This site asks a binder to handle two kinds of surface at once: a largely greasy helix, and a patch of loops where exposed backbone polar groups lie among prolines, cysteines and leucines. Nonpolar side chains must be covered without leaving those polar groups stranded. The target is the metalloproteinase inhibitor tag-225 from Ascarididae, and the binder is a 63-residue miniprotein with two helices joined by a loop.

Target sequence: MRFILTAALFSTILEVSTACSCLPTTPAESYNLADWLSHVRVLSKREMNNIVHRQEIVYTVQHINIYKNTKGRQLLSPEIWTPKETATCGVPFLEPEKEYLLPGFYDNDSKLNINLCSPILEWKDVSDDIKSKLKAGEFSKKTST

Starting binder: DEEEKLIRIIKIIIIIQIIIKIEQIKYILNNYKGFKKQNPYQYKDLKKQLIFLLFLLKIVESL

Computed backbone of the complex, before any changes:
Amino acid sequence: MRFILTAALFSTILEVSTACSCLPTTPAESYNLADWLSHVRVLSKREMNNIVHRQEIVYTVQHINIYKNTKGRQLLSPEIWTPKETATCGVPFLEPEKEYLLPGFYDNDSKLNINLCSPILEWKDVSDDIKSKLKAGEFSKKTST
Amino acid sequence: DEEEKLIRIIKIIIIIQIIIKIEQIKYILNNYKGFKKQNPYQYKDLKKQLIFLLFLLKIVESL
Repeated sequence: MRFILTAALFSTILEVSTACSCLPTTPAESYNLADWLSHVRVLSKREMNNIVHRQEIVYTVQHINIYKNTKGRQLLSPEIWTPKETATCGVPFLEPEKEYLLPGFYDNDSKLNINLCSPILEWKDVSDDIKSKLKAGEFSKKTST
Repeated sequence: DEEEKLIRIIKIIIIIQIIIKIEQIKYILNNYKGFKKQNPYQYKDLKKQLIFLLFLLKIVESL
């Protein structure tokens, strides 16, 4: 009885403490804070199977349009990293052959990252207002770094 | 005894943590205008978390 109860309580603490928790942002807020902002087509998805990166997913993408890059270059890596699970604020659900508007950040190794705390929209669901602002370059400037 | 007391205290703390998380999720879902449309994947994840936490609360309360 006691070992089962103790194990159940410990398991519950682990599950509650691992849930993704972030304040929602509007798309505009997220795009202004992002390190990079790109209209992408997802080409493939792979899970990392080594000890170092076992809890991560890597997407290979085509960057159709780059709307922001705080490093100032016209190019972004075709690889985008994210945690494997939504519980760790990861984005495991992007689908090959679909297009998305992605805001993201650079990690300490200068890899492109996304997480669930940023608004992620399939390109077809991006409003005409946002598409106009993207075309006008509204989000291309560094605002808070 | 002291072990039984400690287990009961831990259970109460867990229940409070679950309730706090439930109320935080409800606040986000009810107080950010247009959240479902602007953040559809976050919305789905929060709904899943809410359903899970309500189920978990029922289980923990029965222990």

Every structure here is a computed model of the complex, and every binding outcome is a prediction drawn from such models. Mutations are always in the binder, and target residues are marked as such. Each design is built on and compared with the reference, the best sequence so far.

## Design 1: P40I, Y41Q

Here P40I and Y41Q are examined. Predicted binding is diminished by them. At the start of the second helix, P40 rests on target L121 and Y41 on target F93 and I120. The variant cannot be placed reliably. Losing either ring could loosen this hydrophobic contact.

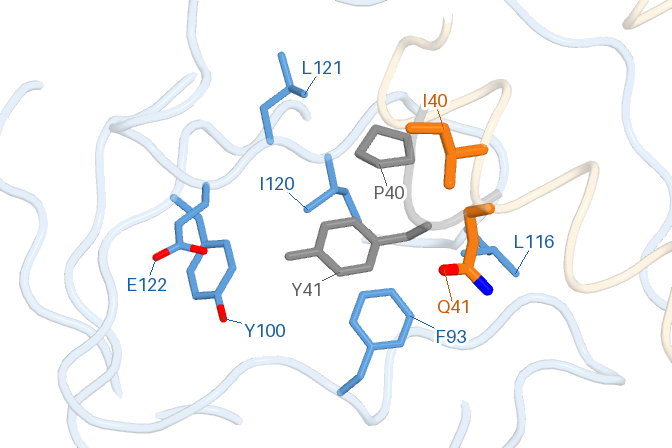
Y41Q and P40I laid onto the reference pose near target F93, I120 and L121, with old side chains gray, new ones orange and target residues blue. Dashes in these pictures mark polar contacts in a single prediction; the text counts only contacts that most of the models share.

## Design 2: I10L, D45L

I10L with D45L appears to impair modeled binding. In the reference, I10 touches target L9, while D45 hydrogen-bonds to target T86 and lies against target L116. No dependable pose emerges. Leucine cannot make that hydrogen bond, a possible cost that this pairing does not isolate.

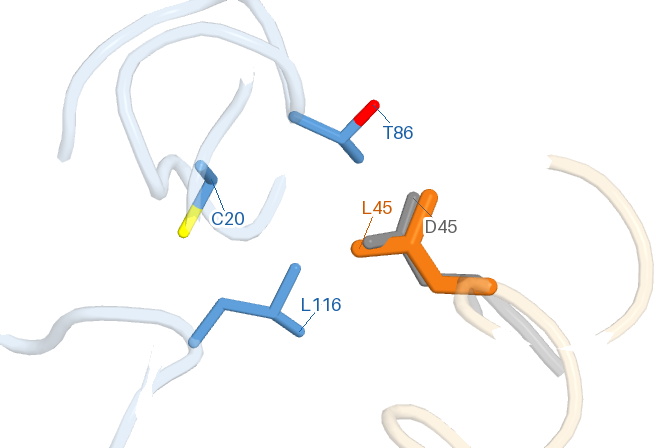
D45L beside target C20, T86 and L116.

## Design 3: D1Q, Q49F

As far as predicted binding goes, D1Q with Q49F is detrimental. D1 has no steady partner, but Q49, in the second helix, hydrogen-bonds to the backbone of target C20. The variant's placement is uncertain. Phenylalanine may be too bulky or nonpolar for this spot.

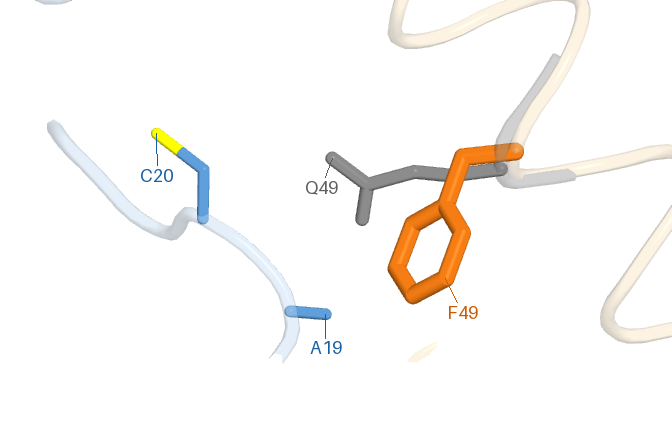
Q49F laid onto the reference pose beside target A19 and C20.

## Design 4: I14A, Q38D, F52Y

Next come I14A, Q38D and F52Y. Predicted binding is enhanced, and all three enter the reference. I14, in the first helix, contacts target L9, T12 and I13, whereas alanine keeps only target I13. Loop position 38 stays on target P27. F52 grazes target E15, but tyrosine packs against it and adds a hydrogen bond, as suits a hydroxyl near a carboxylate.

Binder I10, I13 and I18 also gain contacts with the target helix, perhaps because alanine lets it settle differently, while N39 and Q49 lose their hydrogen bonds to target backbone. No single mutation can be credited.

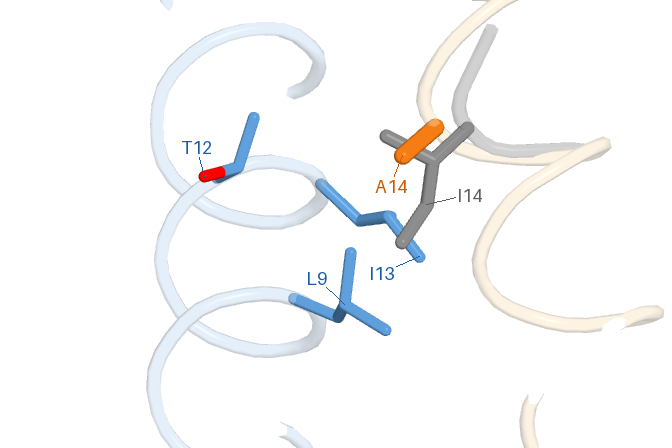
I14A facing target L9, T12 and I13.

## Design 5: Y32P, P40Y

Y32P with P40Y appears to impair modeled binding severely. In the reference, loop residue Y32 covers target P24 and T25 and hydrogen-bonds to the latter's backbone, while P40 meets target L121. The model finds no convincing arrangement. Moving a proline from one site to another could reshape the loop as well as remove contacts.

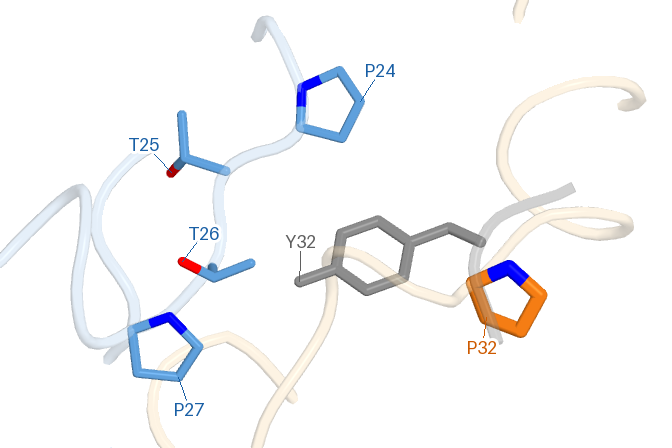
Y32P laid onto the reference pose along target P24, T25, T26 and P27.

## Design 6: K21H, Q42I, D45W

For predicted binding, the combination of K21H, Q42I and D45W is strongly detrimental. K21 lies on target V16, Q42 touches target C22 and hydrogen-bonds to the backbone of target L116, and D45 bonds to target T86. No reliable complex forms in the model. Replacing neighboring polar groups with bulky hydrophobic ones may leave target groups unpaired.

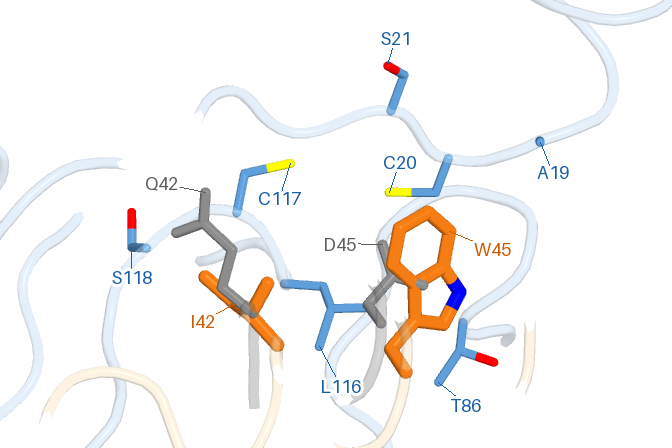
D45W and Q42I near target C20, T86, L116 and C117.

## Design 7: Y32F

Here Y32F is examined alone. Predicted binding is greatly diminished, and the pose becomes uncertain. Phenylalanine keeps the ring that covers target P24 and T25 and lacks only the hydroxyl. The hydrogen bond to the backbone of target T25 therefore seems important in this reference, although the hydroxyl could also support the binder's own loop.

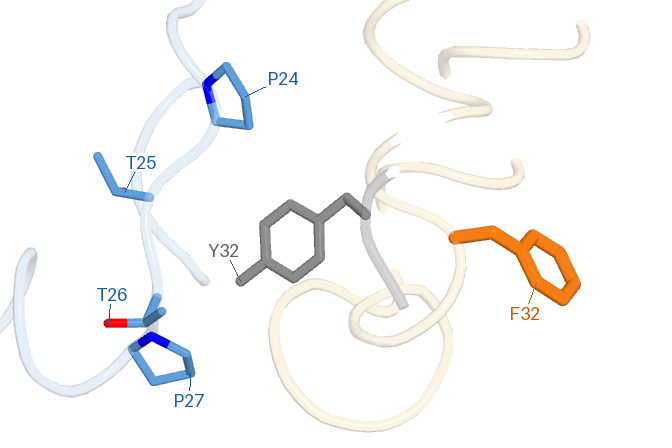
Y32F laid onto the reference pose beside target P24 and T25.

## Design 8: D45Y

D45Y appears to improve modeled binding, and it is carried forward. Aspartate hydrogen-bonds to target T86 and touches target L116. Tyrosine gives up that bond but spreads across target C20, T86 and L116, and binder Q42 gains packing on target L116 and C117 plus a hydrogen bond to the latter's backbone. The ring probably fills space that aspartate leaves open.

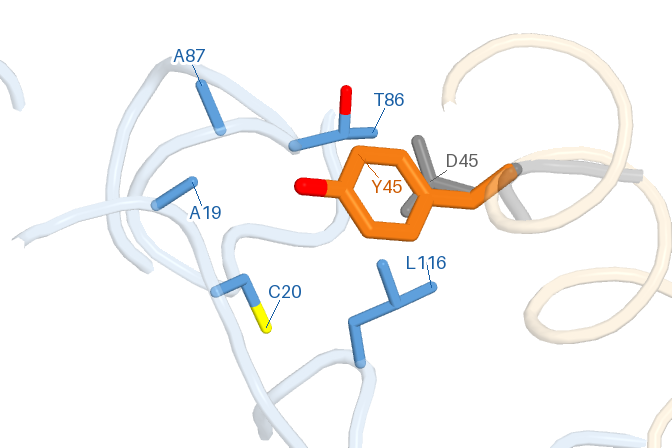
D45Y among target C20, T86 and L116.

## Design 9: Y45T

As far as predicted binding goes, Y45T is detrimental. Threonine keeps target L116 but no longer reaches target C20 or T86. A hydroxyl on a short side chain seems unable to replace tyrosine's reach and broad face.

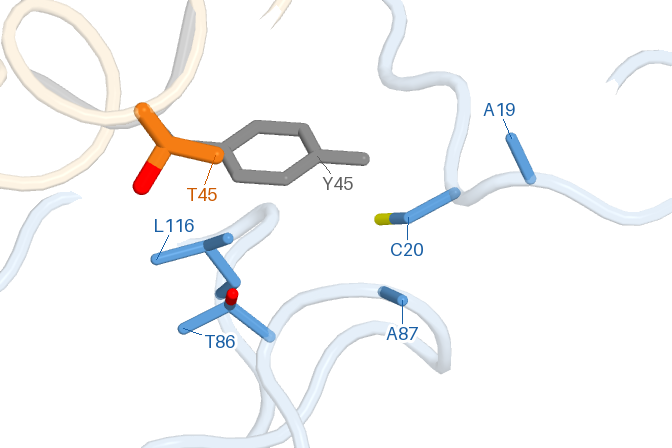
Y45T near target C20, T86 and L116.

## Design 10: D1E, D38E, Y45H

Now D1E, D38E and Y45H are examined together. Predicted binding is diminished. D1 has a salt bridge to target R2 in this reference, which glutamate loses, and binder E3 also leaves that arginine. E38 stays on target P27. Histidine holds target T86 and L116 but misses target C20, consistent with a need for reach at 45. A new hydrogen bond from Y32 to the backbone of target T26 does not compensate.

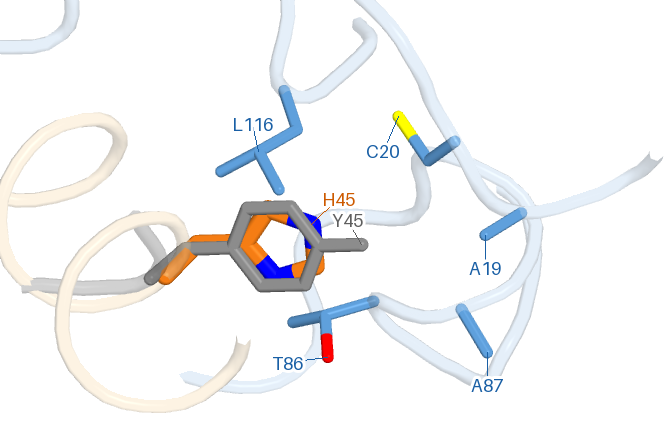
Y45H near target C20, T86 and L116.

## Design 11: I10L, Q17L

I10L with Q17L appears to improve modeled binding, and both join the reference. Position 10 keeps target L9 and trades target F10 for target I13. Q17 only brushes target V16 and S17, whereas leucine packs on target I13. Binder N39 regains its hydrogen bond to the backbone of target T25.

The leucines plausibly suit the greasy helix, though their contributions are not separated. This also points to D45L as the likelier liability in design 2.

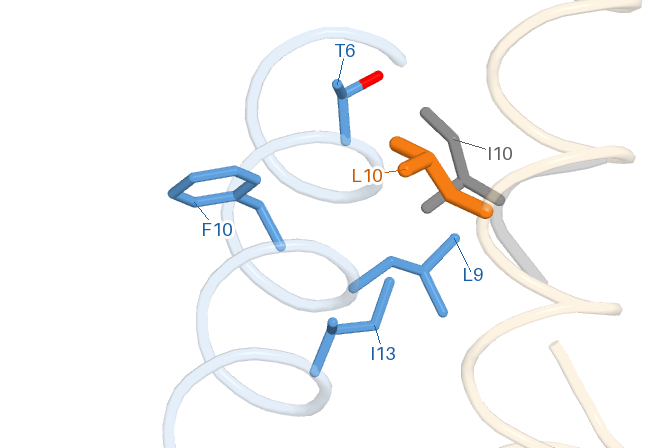
I10L beside target L9, F10 and I13.

## Design 12: P40L, Y41W, Q49F

For predicted binding, P40L, Y41W and Q49F together are highly detrimental. P40 and Y41 cover target L121, F93 and I120 in the reference, while Q49 now just skims target A19 and C20. The variant has no trustworthy pose. All three replacements are larger, so crowding is a possible cause.

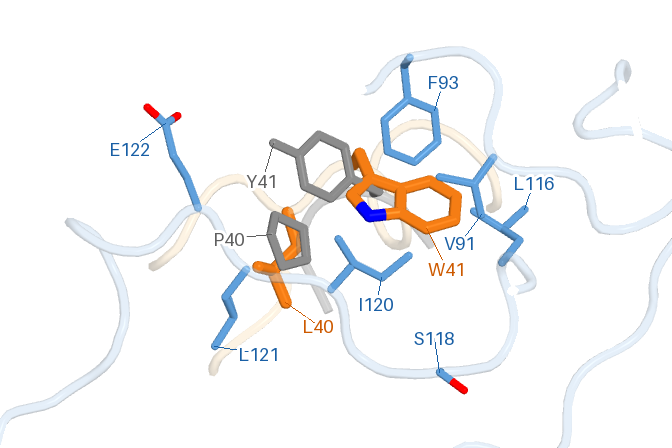
Y41W and P40L laid onto the reference pose near target F93, I120 and L121.

## Design 13: K21H, D38F

Here K21H and D38F are examined. Predicted binding is sharply diminished. K21 now hydrogen-bonds to target S21, and D38 lies against target P27. The model cannot settle on a placement. Histidine may lack lysine's flexible reach, but both designs containing it carry other mutations too.

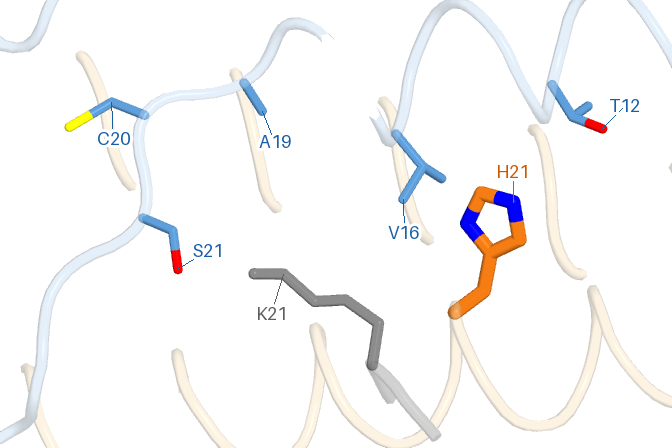
K21H near target V16 and S21.

## Design 14: F35L, V60I

F35L with V60I appears to have little effect on modeled binding, so the reference stands. Leucine loses the loop's F35 contact with target P24, while isoleucine, late in the second helix, packs on target L9 and T12, which valine hardly reaches. N39 switches its backbone partner from target T25 to S118, and Q42 loses some contact with target L116 and C117. Gains and losses may cancel.

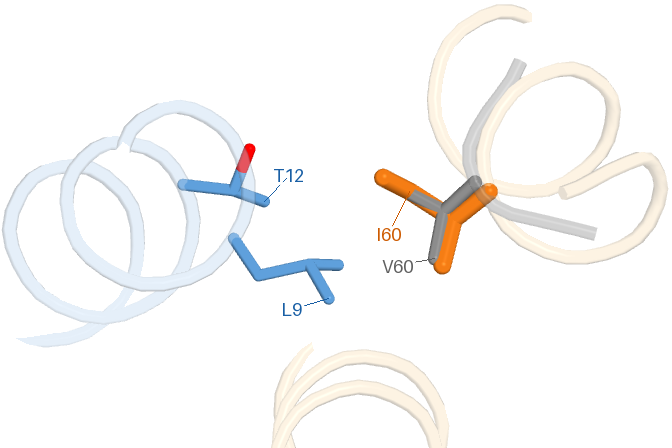
V60I facing target L9 and T12.

## Design 15: L10F, Y41Q

As far as predicted binding goes, L10F with Y41Q is detrimental. Phenylalanine adds target T6 and F10 to leucine's partners, target L9 and I13. Glutamine at 41 keeps target F93 but loses target I120, and N39 leaves target P119. As in design 1, removing Y41 accompanies a decline, suggesting that its ring matters more than extra packing on the helix.

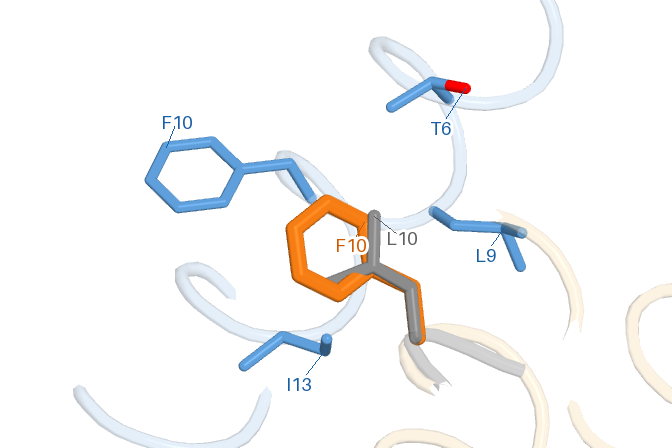
L10F against target T6, L9, F10 and I13.

## Design 16: I13Y, F35I, K37N

Here I13Y, F35I and K37N are examined. Predicted binding is essentially unaffected, and none is kept. Binder position 13 touches target I13 with either side chain, and 37 stays at the fringe of target L121. Isoleucine at 35 loses target P24, and Q42 loosens from target L116 and C117. Together with design 14, this suggests that the F35 contact is dispensable.

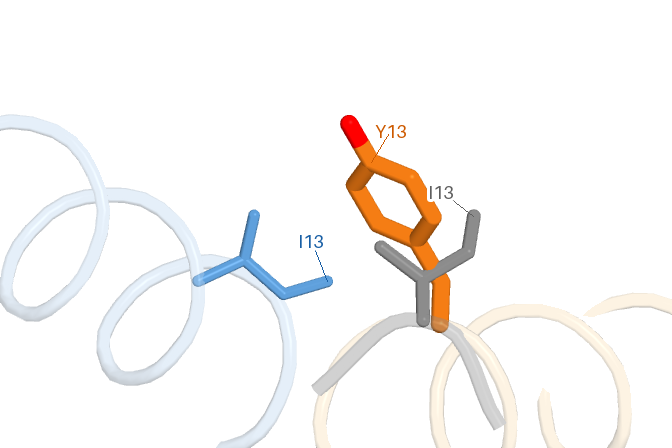
Binder I13Y beside target I13.

## Design 17: L17F, P40V

L17F with P40V appears to impair modeled binding greatly. Phenylalanine keeps target I13 and adds target S17, but binder L10 loses target I13 and E4 loses its salt bridge to target R2. Valine at 40 gives up target L121 and only grazes target I120. The larger ring may displace the helix, or the missing proline may unsettle the loop contact.

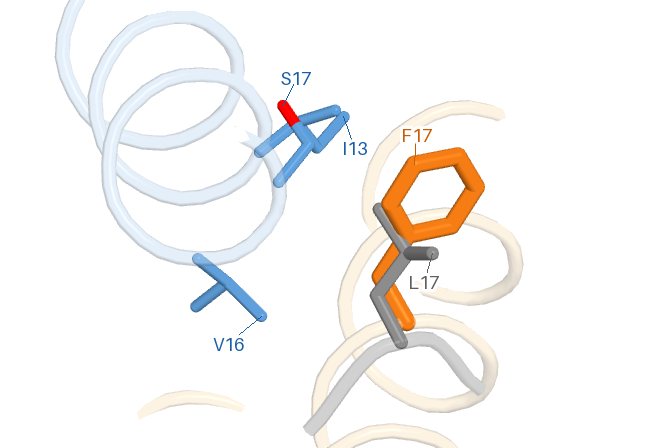
L17F near target I13, V16 and S17.

## Design 18: L53I

As far as predicted binding goes, L53I is strongly detrimental. Isoleucine packs on target V16, which leucine scarcely meets, yet E4 loses packing on target R2 and N39 its hydrogen bond to target T25. The local contacts do not explain so large a drop. Branching near the backbone may disturb the second helix or its packing within the binder.

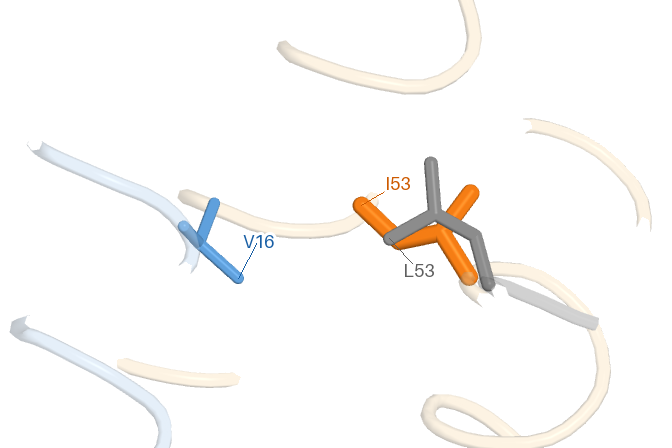
L53I beside target V16.

## What the predictions favor

The best sequence is design 11, carrying I10L, I14A, Q17L, Q38D, D45Y and F52Y. Its modeled interface is confident, and its predicted binding is far better than that of the starting binder.

Final binder: DEEEKLIRILKIIAIILIIIKIEQIKYILNNYKGFKKDNPYQYKYLKKQLIYLLFLLKIVESL

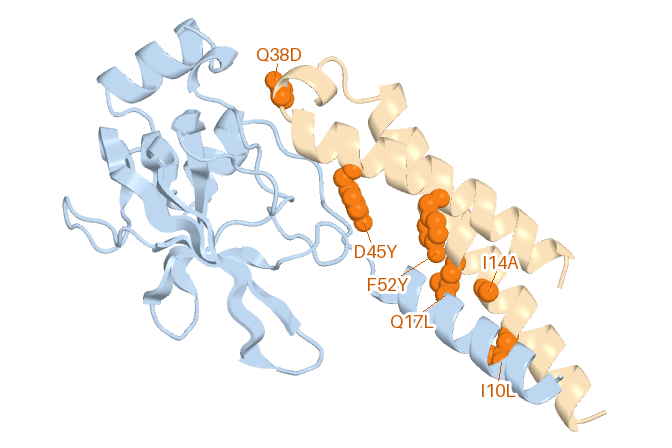
The final complex, with the target pale blue, the binder pale orange and side chains that differ from the start as orange spheres.

Along the target helix, the predictions favor moderate aliphatic side chains: binder L10 and L17, with a small A14 between them, around target I13, and I7, L56 and L63 covering target L5, L9 and T12. Polar partners flank this strip, with binder E4 at target R2, Y52 at target E15 and K21 at target S21.

At the target loops, they favor rings combined with hydrogen bonding. The clearest single-mutation evidence supports tyrosine at 32, by target P24, and at 45, where the final model shows it spanning target C20, T86 and L116 and bonding to the C20 backbone. Binder P40 and Y41 cover target L121, F93 and I120, while the amides of N39 and Q42 pair with the backbone of target T25, L116 and C117. Positions 13, 35, 37 and 60 seem more tolerant.

The predictions argue against removing the hydroxyl at 32, shortening Y45 or placing isoleucine at 53. From combined mutations only, they also discourage replacing K21, P40, Y41 or Q42, and placing phenylalanine at 49. Added hydrophobic contact is not enough for better predicted binding when the rest of the interface loosens.